Side-chain edits to a minibinder against a cyanobacterial carbonic anhydrase

The binder covers a patch of loops on a carbonic anhydrase from Cyanobacteriota. The patch offers phenylalanines, methionines, a leucine and a tryptophan to pack against, mixed with histidines, amides and backbone groups that can form hydrogen bonds. All structures and binding outcomes here are computed predictions, and none comes from an assay.

Target sequence: MGSRTALASRPWSKHLADPQIDPTAYVHSFANVVGDVRIQPGVSVAPGSSIRADEGTPFWIGGNVLIQHGVVIHGLETGRVLGDDDQEYSVWIGPGTCVAHLALVHGPVYLGANCFIGFRSTVLNARVGDGAVVMMHSLVQDVEIPPTNWCPPVP

Starting binder, 86 residues: SPQRNELRNILKKAKLVLKKYVKDFNLSKSDTENVDRFATEAQAAFDAGDQQEVLRLFKELLAAVEDEKLAYLTMEFVVIASDVLQ

Co-folded model of the target and the binder:
């Protein structure tokens, strides 16, 4: 049960696209995937996670990305980032990135390749460069984190 | 299986993050050597299909780590690996 048809949208909203989920990806039956979400090979989406392209759209979830338990991915209706393919996305997550337990990613957001987004961190309106580490319980808002940099936890 | 692929990716991420941290913050020789040993031994255990040994090695590393923030990072990976193997 890996793919989901969009749940009921508001009466005035447009029809939501179906997610495009690679057959090798694993989306737990208790995970929620709504709208134009493009899930690449080898991705895992753990129980309790909600990936909803029902306002900001589309989302790109790169190869071998790990979306851990209770993660929420959403996005604002407006604002976009360029993906590595030079197309616009509400949320772009590069290959090999791990979004750890209970993190919130709220577009417009670009997460580069091989990032680690630690437990209960919040990332919104931000660009996180390749290999960067957002340590647990961080707030990454309205900033650009250079590649391979560290974002320390909020005291 | 999806469990094996998940563990592979978690191990790869842990090795990269933990090694990067010890290097970037110039941690002690002990912490550096323990992370390097973990990376080598955990990869060998994974390649041998011994997924529970991978988890044991994560826990062993956590117990050995001296630096507080390295311990927090290691603990996150212990939890992630434990959840994947359930």
């Amino acid at each position: 049960m890996g793919s989901r048809t969009a749940l009921a949208s508001r009466p005035w909203s447009k029809h939501l696209a179906d997610p495009q989920i690679d057959p090798t990806a694993y989306v737990h039956s208790f995970a929620n995937v709504v709208g134009d979400v493009r899930i690449q090979p080898g991705v895992s989406v753990a129980p309790g996670s909600s990936i909803r392209a029902d306002e900001g759209t589309p989302f790109w979830i790169g190869g071998n990305v790990l979306i851990q338990h209770g993660v929420v991915i959403h996005g604002l209706e407006t604002g976009r980032v360029l993906g590595d393919d030079d197309q616009e996305y509400s949320v772009w997550i590069g290959p090999g990135t791990c979004v750890a337990h209970l993190a919130l990613v709220h577009g417009p957001v670009y997460l580069g390749a091989n990032c680690f987004i630690g437990f209960r961190s919040t990332v919104l309106n931000a660009r996180v460069g390749d290999g960067a580490v957002v340590m647990m319980h961080s707030l990454v808002q309205d900033v650009e984190i250079p590649p391979t940099n560290w974002c320390p936890p909020v005291p | 299986s999806p469990q094996r692929n998940e563990l592979r990716n978690i191990l790869k991420k842990a090795k990269l993050v933990l090694k990067k941290y010890v290097k970037d913050f110039n941690l002690s020789k002990s912490d550096t050597e323990n992370v390097d040993r973990f990376a080598t031994e955990a990869q060998a255990a994974f390649d041998a299909g011994d997924q529970q040994e991978v988890l044991r090695l994560f826990k062993e590393l956590l117990a050995a780590v001296e630096d507080e923030k390295l311990a927090y990072l290691t603990m996150e990976f212990v939890v992630i690996a434990s959840d994947v193997l359930q």

The binder makes contact through helices 1 and 4. Helix 1 runs from target Y26 past L66 and F116 to W150, while helix 4 covers target M135, M136, F116, F119 and H101. Each mutant is made from the best design so far and compared with it, and every edit is in the binder.

The first mutant is E76D+I80L, both in helix 4. E76 lies against target F116, F119 and M136 and hydrogen bonds to the F119 backbone, while I80 touches target Q68, H101, F116 and F119. The result is a large predicted loss, with no reliable placement of the binder. The shorter aspartate may fail to reach the backbone, though the leucine could also be responsible.

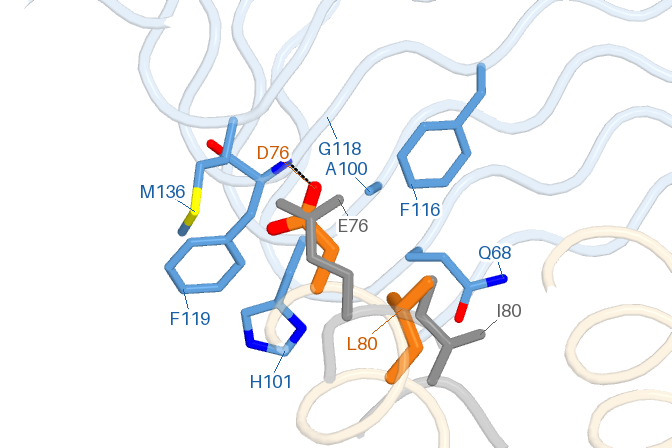
E76D+I80L near target H101, F116, F119 and M136, with old side chains in gray, new ones in orange and target residues in blue. Here and below, any dashes link polar atoms that lie close in one sampled model; only those that persist from model to model count as bonds in the text.

D24F replaces a helix 1 aspartate that hydrogen bonds to target W150. By the model, this mutant is less likely to bind, and its position on the target is uncertain. Phenylalanine cannot make that hydrogen bond, and the chance to stack on tryptophan apparently does not compensate.

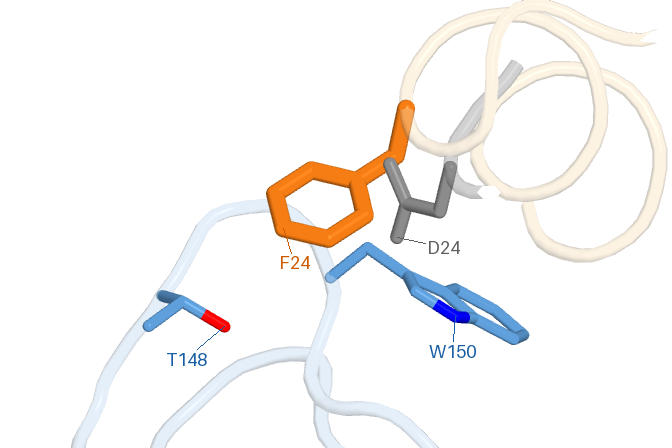
D24F beside target T148 and W150.

I80M changes the isoleucine resting on target Q68, H101, F116 and F119. It brings a large predicted gain and is carried forward. M80 keeps those neighbors and adds target C98. Helix 1 contacts shift too, with binder E6 gaining a hydrogen bond to target Q68. A longer, unbranched side chain probably follows this mixed polar and aromatic surface better than isoleucine does.

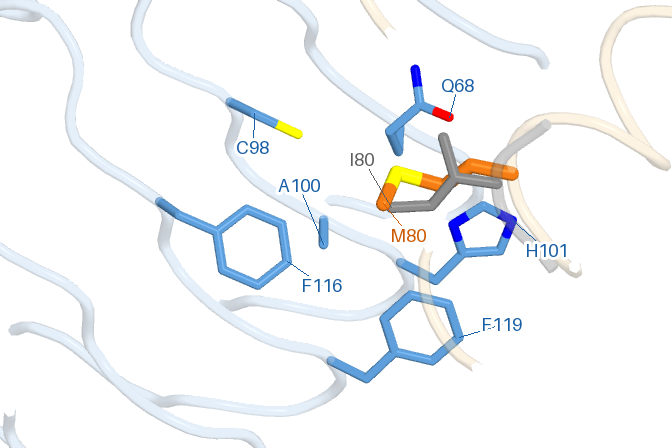
I80M among target Q68, C98, H101, F116 and F119.

In Y21M+L73F, the helix 1 tyrosine starts out on target W150, and the helix 4 leucine on target M135 and W150. The pair is predicted to be neutral and is not kept. M21 still touches W150 and F73 adds target F116 and V133, but binder M80 loses target F119. Packing gained in one place may simply be offset in another.

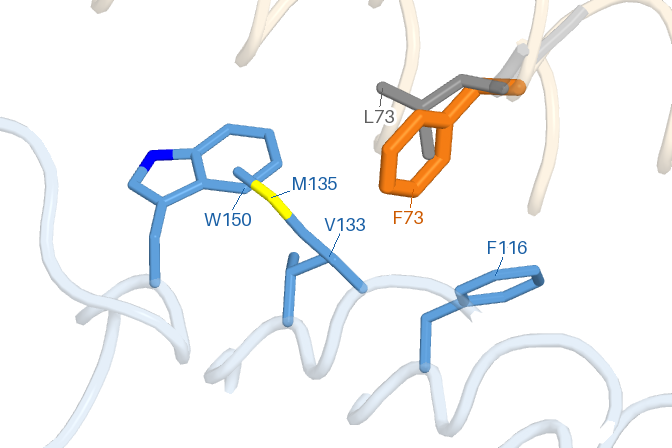
L73F with target F116, V133, M135 and W150.

Next comes N9H+D83N. N9 in helix 1 touches target L66, and D83 in helix 4 sits against target H69 and hydrogen bonds to H101. The model makes this mutant much less likely to bind. Yet H9 adds a hydrogen bond to target N64 and N83 keeps the aspartate's contacts, although binder N5 loses its bond to the target G42 backbone. The contacts do not explain so large a drop. The charge at 83 may matter, or a ring may fit poorly at 9.

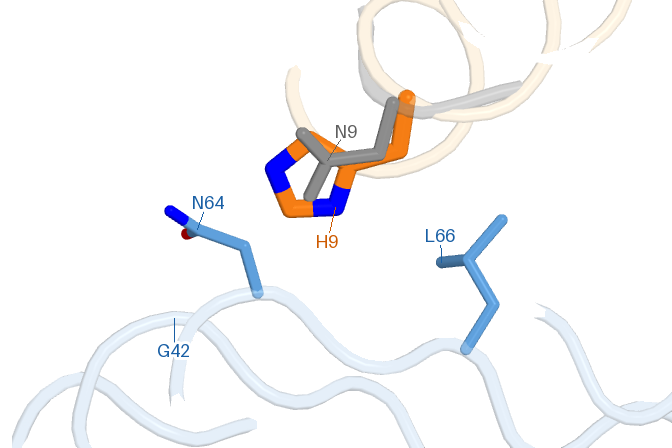
N9H near target G42, N64 and L66.

I10Y+E76D enlarges a helix 1 residue that only grazes target L66 and Q68, and shortens the glutamate bonded to the target F119 backbone. It is predicted to be strongly deleterious, and no dependable complex emerges. Both mutants containing E76D fare badly, which casts suspicion on aspartate, but neither tests it alone.

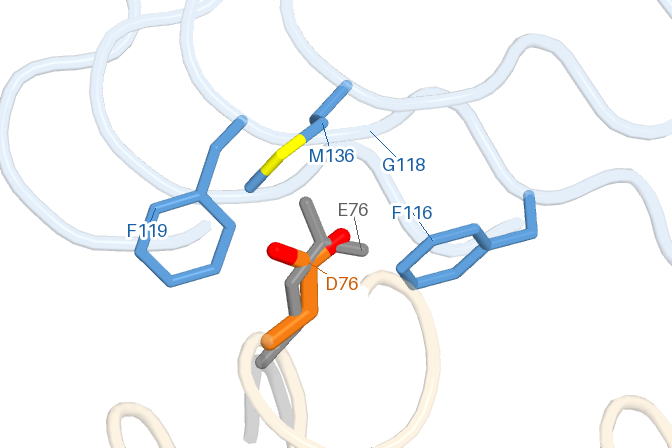
E76D with target F116, G118, F119 and M136.

E6P+V79T edits both helices. E6 touches target S44 and hydrogen bonds to Q68, while V79 rests on target H101 and F119. A large predicted loss follows. P6 only brushes target S44 and L66, T79 retains just F119, and binder P2 and N5 lose target Y26 and G42, respectively. Proline cannot bond to Q68 as glutamate does and may distort helix 1, while threonine puts a hydroxyl at a site that may prefer hydrocarbon.

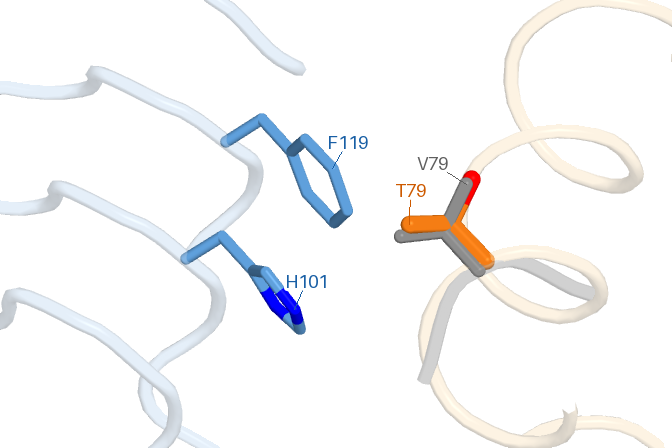
V79T beside target H101 and F119.

E76Y+D83A replaces the acids that hydrogen bond to the target F119 backbone and to target H101. Binding becomes far less likely by the model, which finds no convincing arrangement. Tyrosine may be too bulky at 76, and alanine cannot make the bond to H101, so either could be the cause.

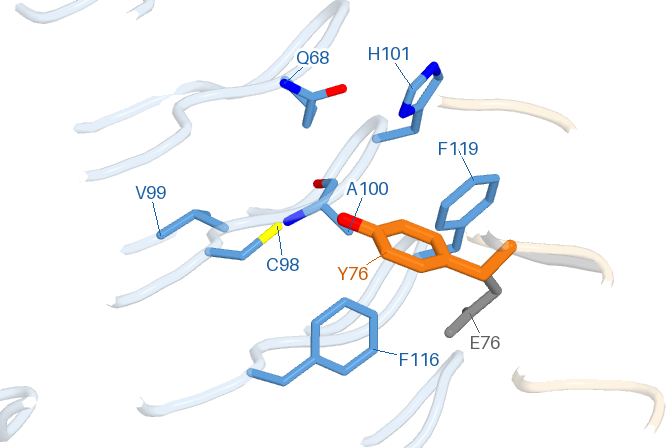
E76Y laid onto the earlier design's pose, near target Q68, H101, F116 and F119.

With E76Q+V79I, the glutamate on target F116, F119 and M136 becomes an amide, and the valine on target H101 and F119 grows by a carbon. This is predicted to be beneficial, and both edits join I80M. Both residues keep their partners, including the backbone hydrogen bond, and binder N9 regains target N64. Glutamine plausibly offers the same reach without burying a charge among nonpolar groups, and isoleucine may pack more fully, but their effects cannot be separated.

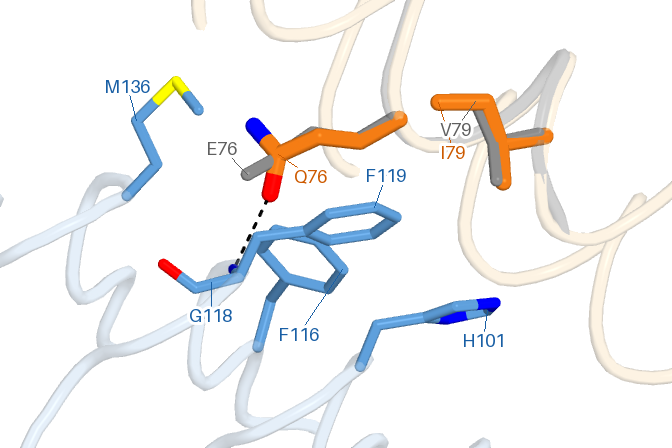
E76Q+V79I against target H101, F116, F119 and M136.

F77A+D83L removes a helix 4 ring that touches target F116 and puts a hydrocarbon in place of the acid at target H69 and H101. The predicted loss is large, and the binder cannot be placed with confidence. Lost packing, the lost hydrogen bond or both could account for it.

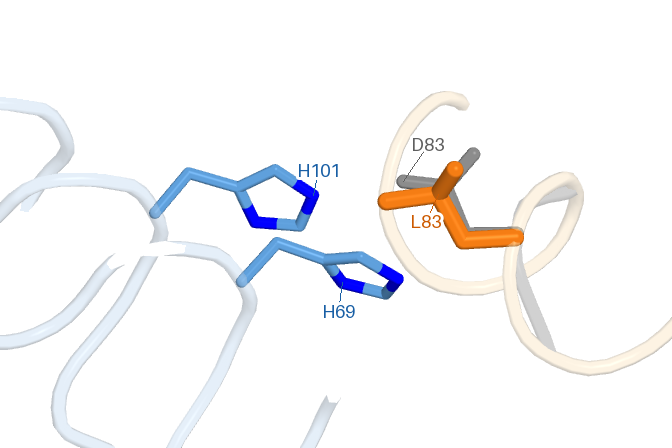
D83L laid onto the earlier design's pose, beside target H69 and H101.

F77L+D83G revisits the same ring on target F116 and the same acid on target H69 and H101. The model rates it less likely to bind. L77 makes only glancing contact with F116, and G83 has no stable contact with the target. Glycine gives up the hydrogen bond and may also loosen the helix.

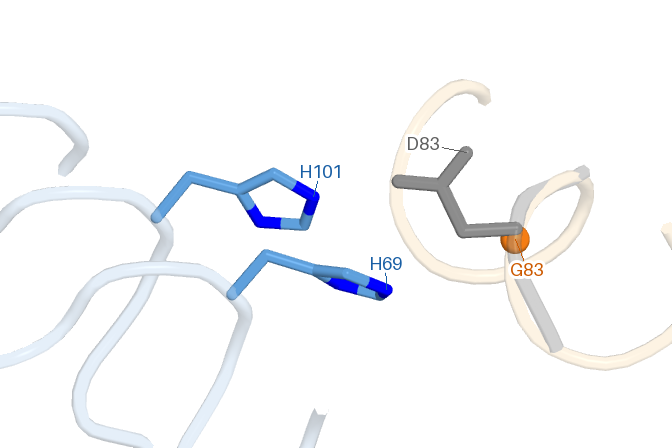
D83G with target H69 and H101.

In N9L+Y72E, the asparagine lies on target N64 and L66, and the helix 4 tyrosine on target M136. This mutant is more likely to bind, by the model, and becomes the best design so far. The new residues have the same partners as the old ones. Binder E6 gains a hydrogen bond to target S44, while binder N5, I10 and I79 lose target G42, L66 and H101, respectively. Leucine may suit L66 better than an amide does, but the contacts do not show which edit helps.

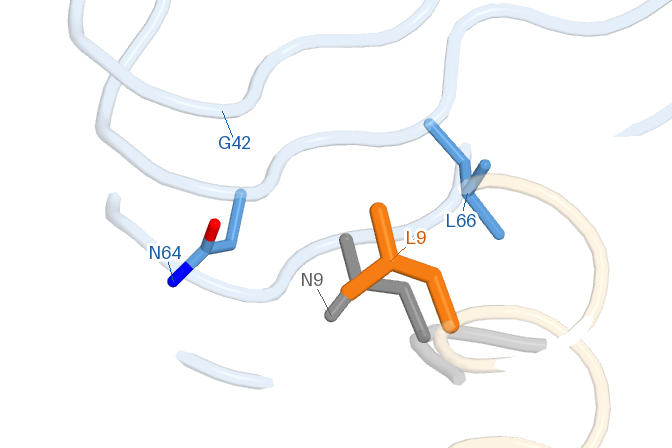
N9L near target G42, N64 and L66.

K13M+V84A changes a helix 1 lysine that hydrogen bonds to the backbone of target G96 and C115 and touches C98 and F116, along with a helix 4 valine that has no lasting target contact. The outcome is a predicted gain, and both edits stay. M13 nestles against target T97, C98, N114, C115 and F116, and binder N5 recovers its bond to target G42. Neutral packing may be worth more here than hydrogen bonds from a partly buried charge. A84 still has no lasting contact, though it could help by favoring the helix.

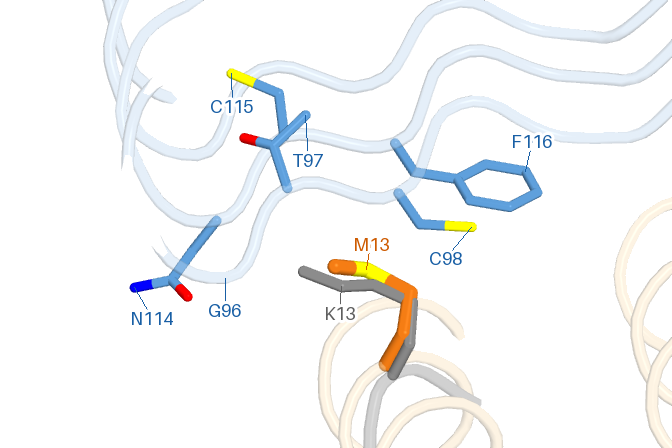
K13M among target G96, T97, C98, N114, C115 and F116.

M80H swaps the methionine, now touching target Q68, H101 and F119, for a polar ring. It is predicted to be deleterious, so methionine remains. H80 keeps those partners, adds target A100 and even hydrogen bonds to H101. The contacts alone do not explain the loss, but a rigid ring may adapt less well and cost more to remove from water.

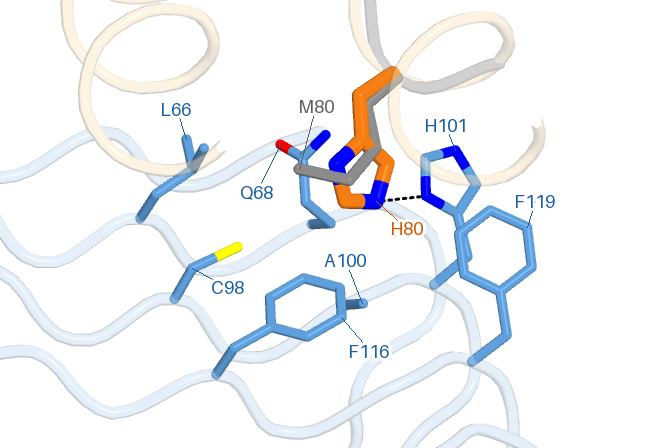
M80H with target Q68, A100, H101 and F119.

F77V shrinks the residue lying on target F116. The predicted likelihood of binding is about unchanged, and the edit is not adopted. V77 has no persistent target contact, binder V17 loses target V133, and binder E6 picks up target S44. The ring thus seems dispensable, which points toward D83 as the source of the losses in the earlier mutants pairing 77 with 83, without proving it.

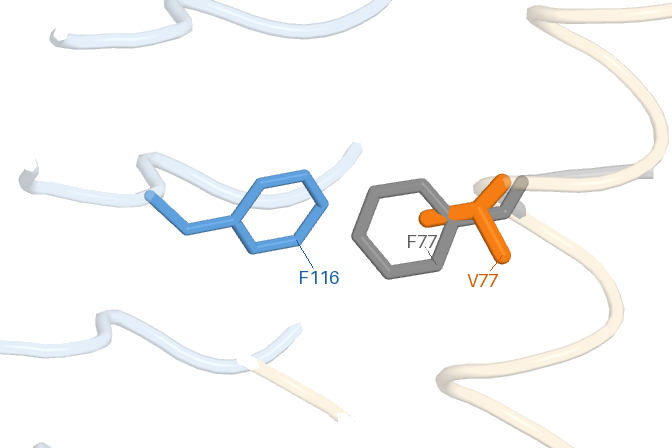
F77V beside target F116.

P2F+L9S edits the helix 1 proline on target Y26 and the leucine on target N64 and L66. The pair comes out neutral in the prediction and is set aside. F2 touches target T24 as well as Y26, while S9 keeps only L66. The edits may cancel, or both positions may tolerate these residues, so leucine is not shown to be essential at 9.

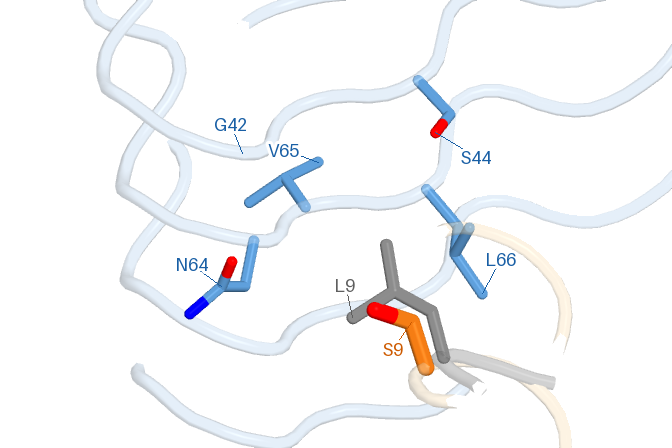
L9S near target S44, N64 and L66.

The best design overall is N9L+K13M+Y72E+E76Q+V79I+I80M+V84A. By the model, it is far more likely to bind than the starting design, and its interface is predicted with confidence.

Final sequence: SPQRNELRLILKMAKLVLKKYVKDFNLSKSDTENVDRFATEAQAAFDAGDQQEVLRLFKELLAAVEDEKLAELTMQFVIMASDALQ

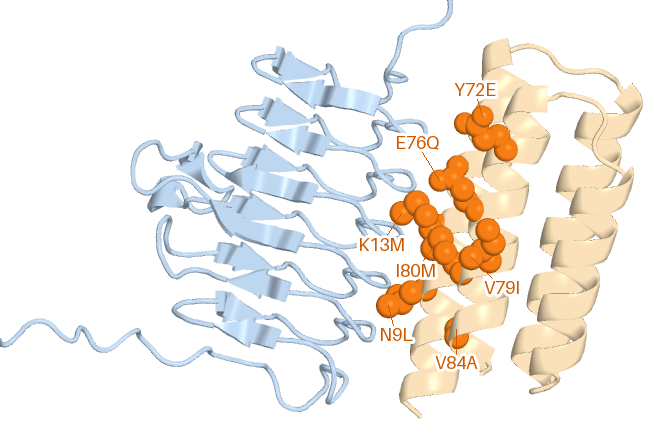
The whole final complex, with the target in pale blue, the binder in pale orange and the side chains that differ from the start as orange spheres.

Against this target, the predictions favor flexible, uncharged side chains around target F116 and F119. The clearest case is methionine at binder position 80, which outperforms isoleucine and histidine in single edits. With support only from paired edits, they also favor methionine at 13, isoleucine at 79 and glutamine at 76, which is long enough to hydrogen bond to the target F119 backbone. Leucine at 9 and glutamate at 72 are favored together. Toward the edges, the predictions favor keeping aspartate at 24 for target W150, and probably aspartate at 83 for target H101 and glutamate at 6 for target Q68.

Binder positions 2, 21, 73 and 77 appear to allow some variation. The predictions disfavor phenylalanine at 24 and histidine at 80, as well as the combinations carrying aspartate or tyrosine at 76, proline at 6 with threonine at 79, or any tested replacement of D83. An added contact or hydrogen bond does not by itself bring a predicted gain, and the shape and polarity of the side chain appear to matter more.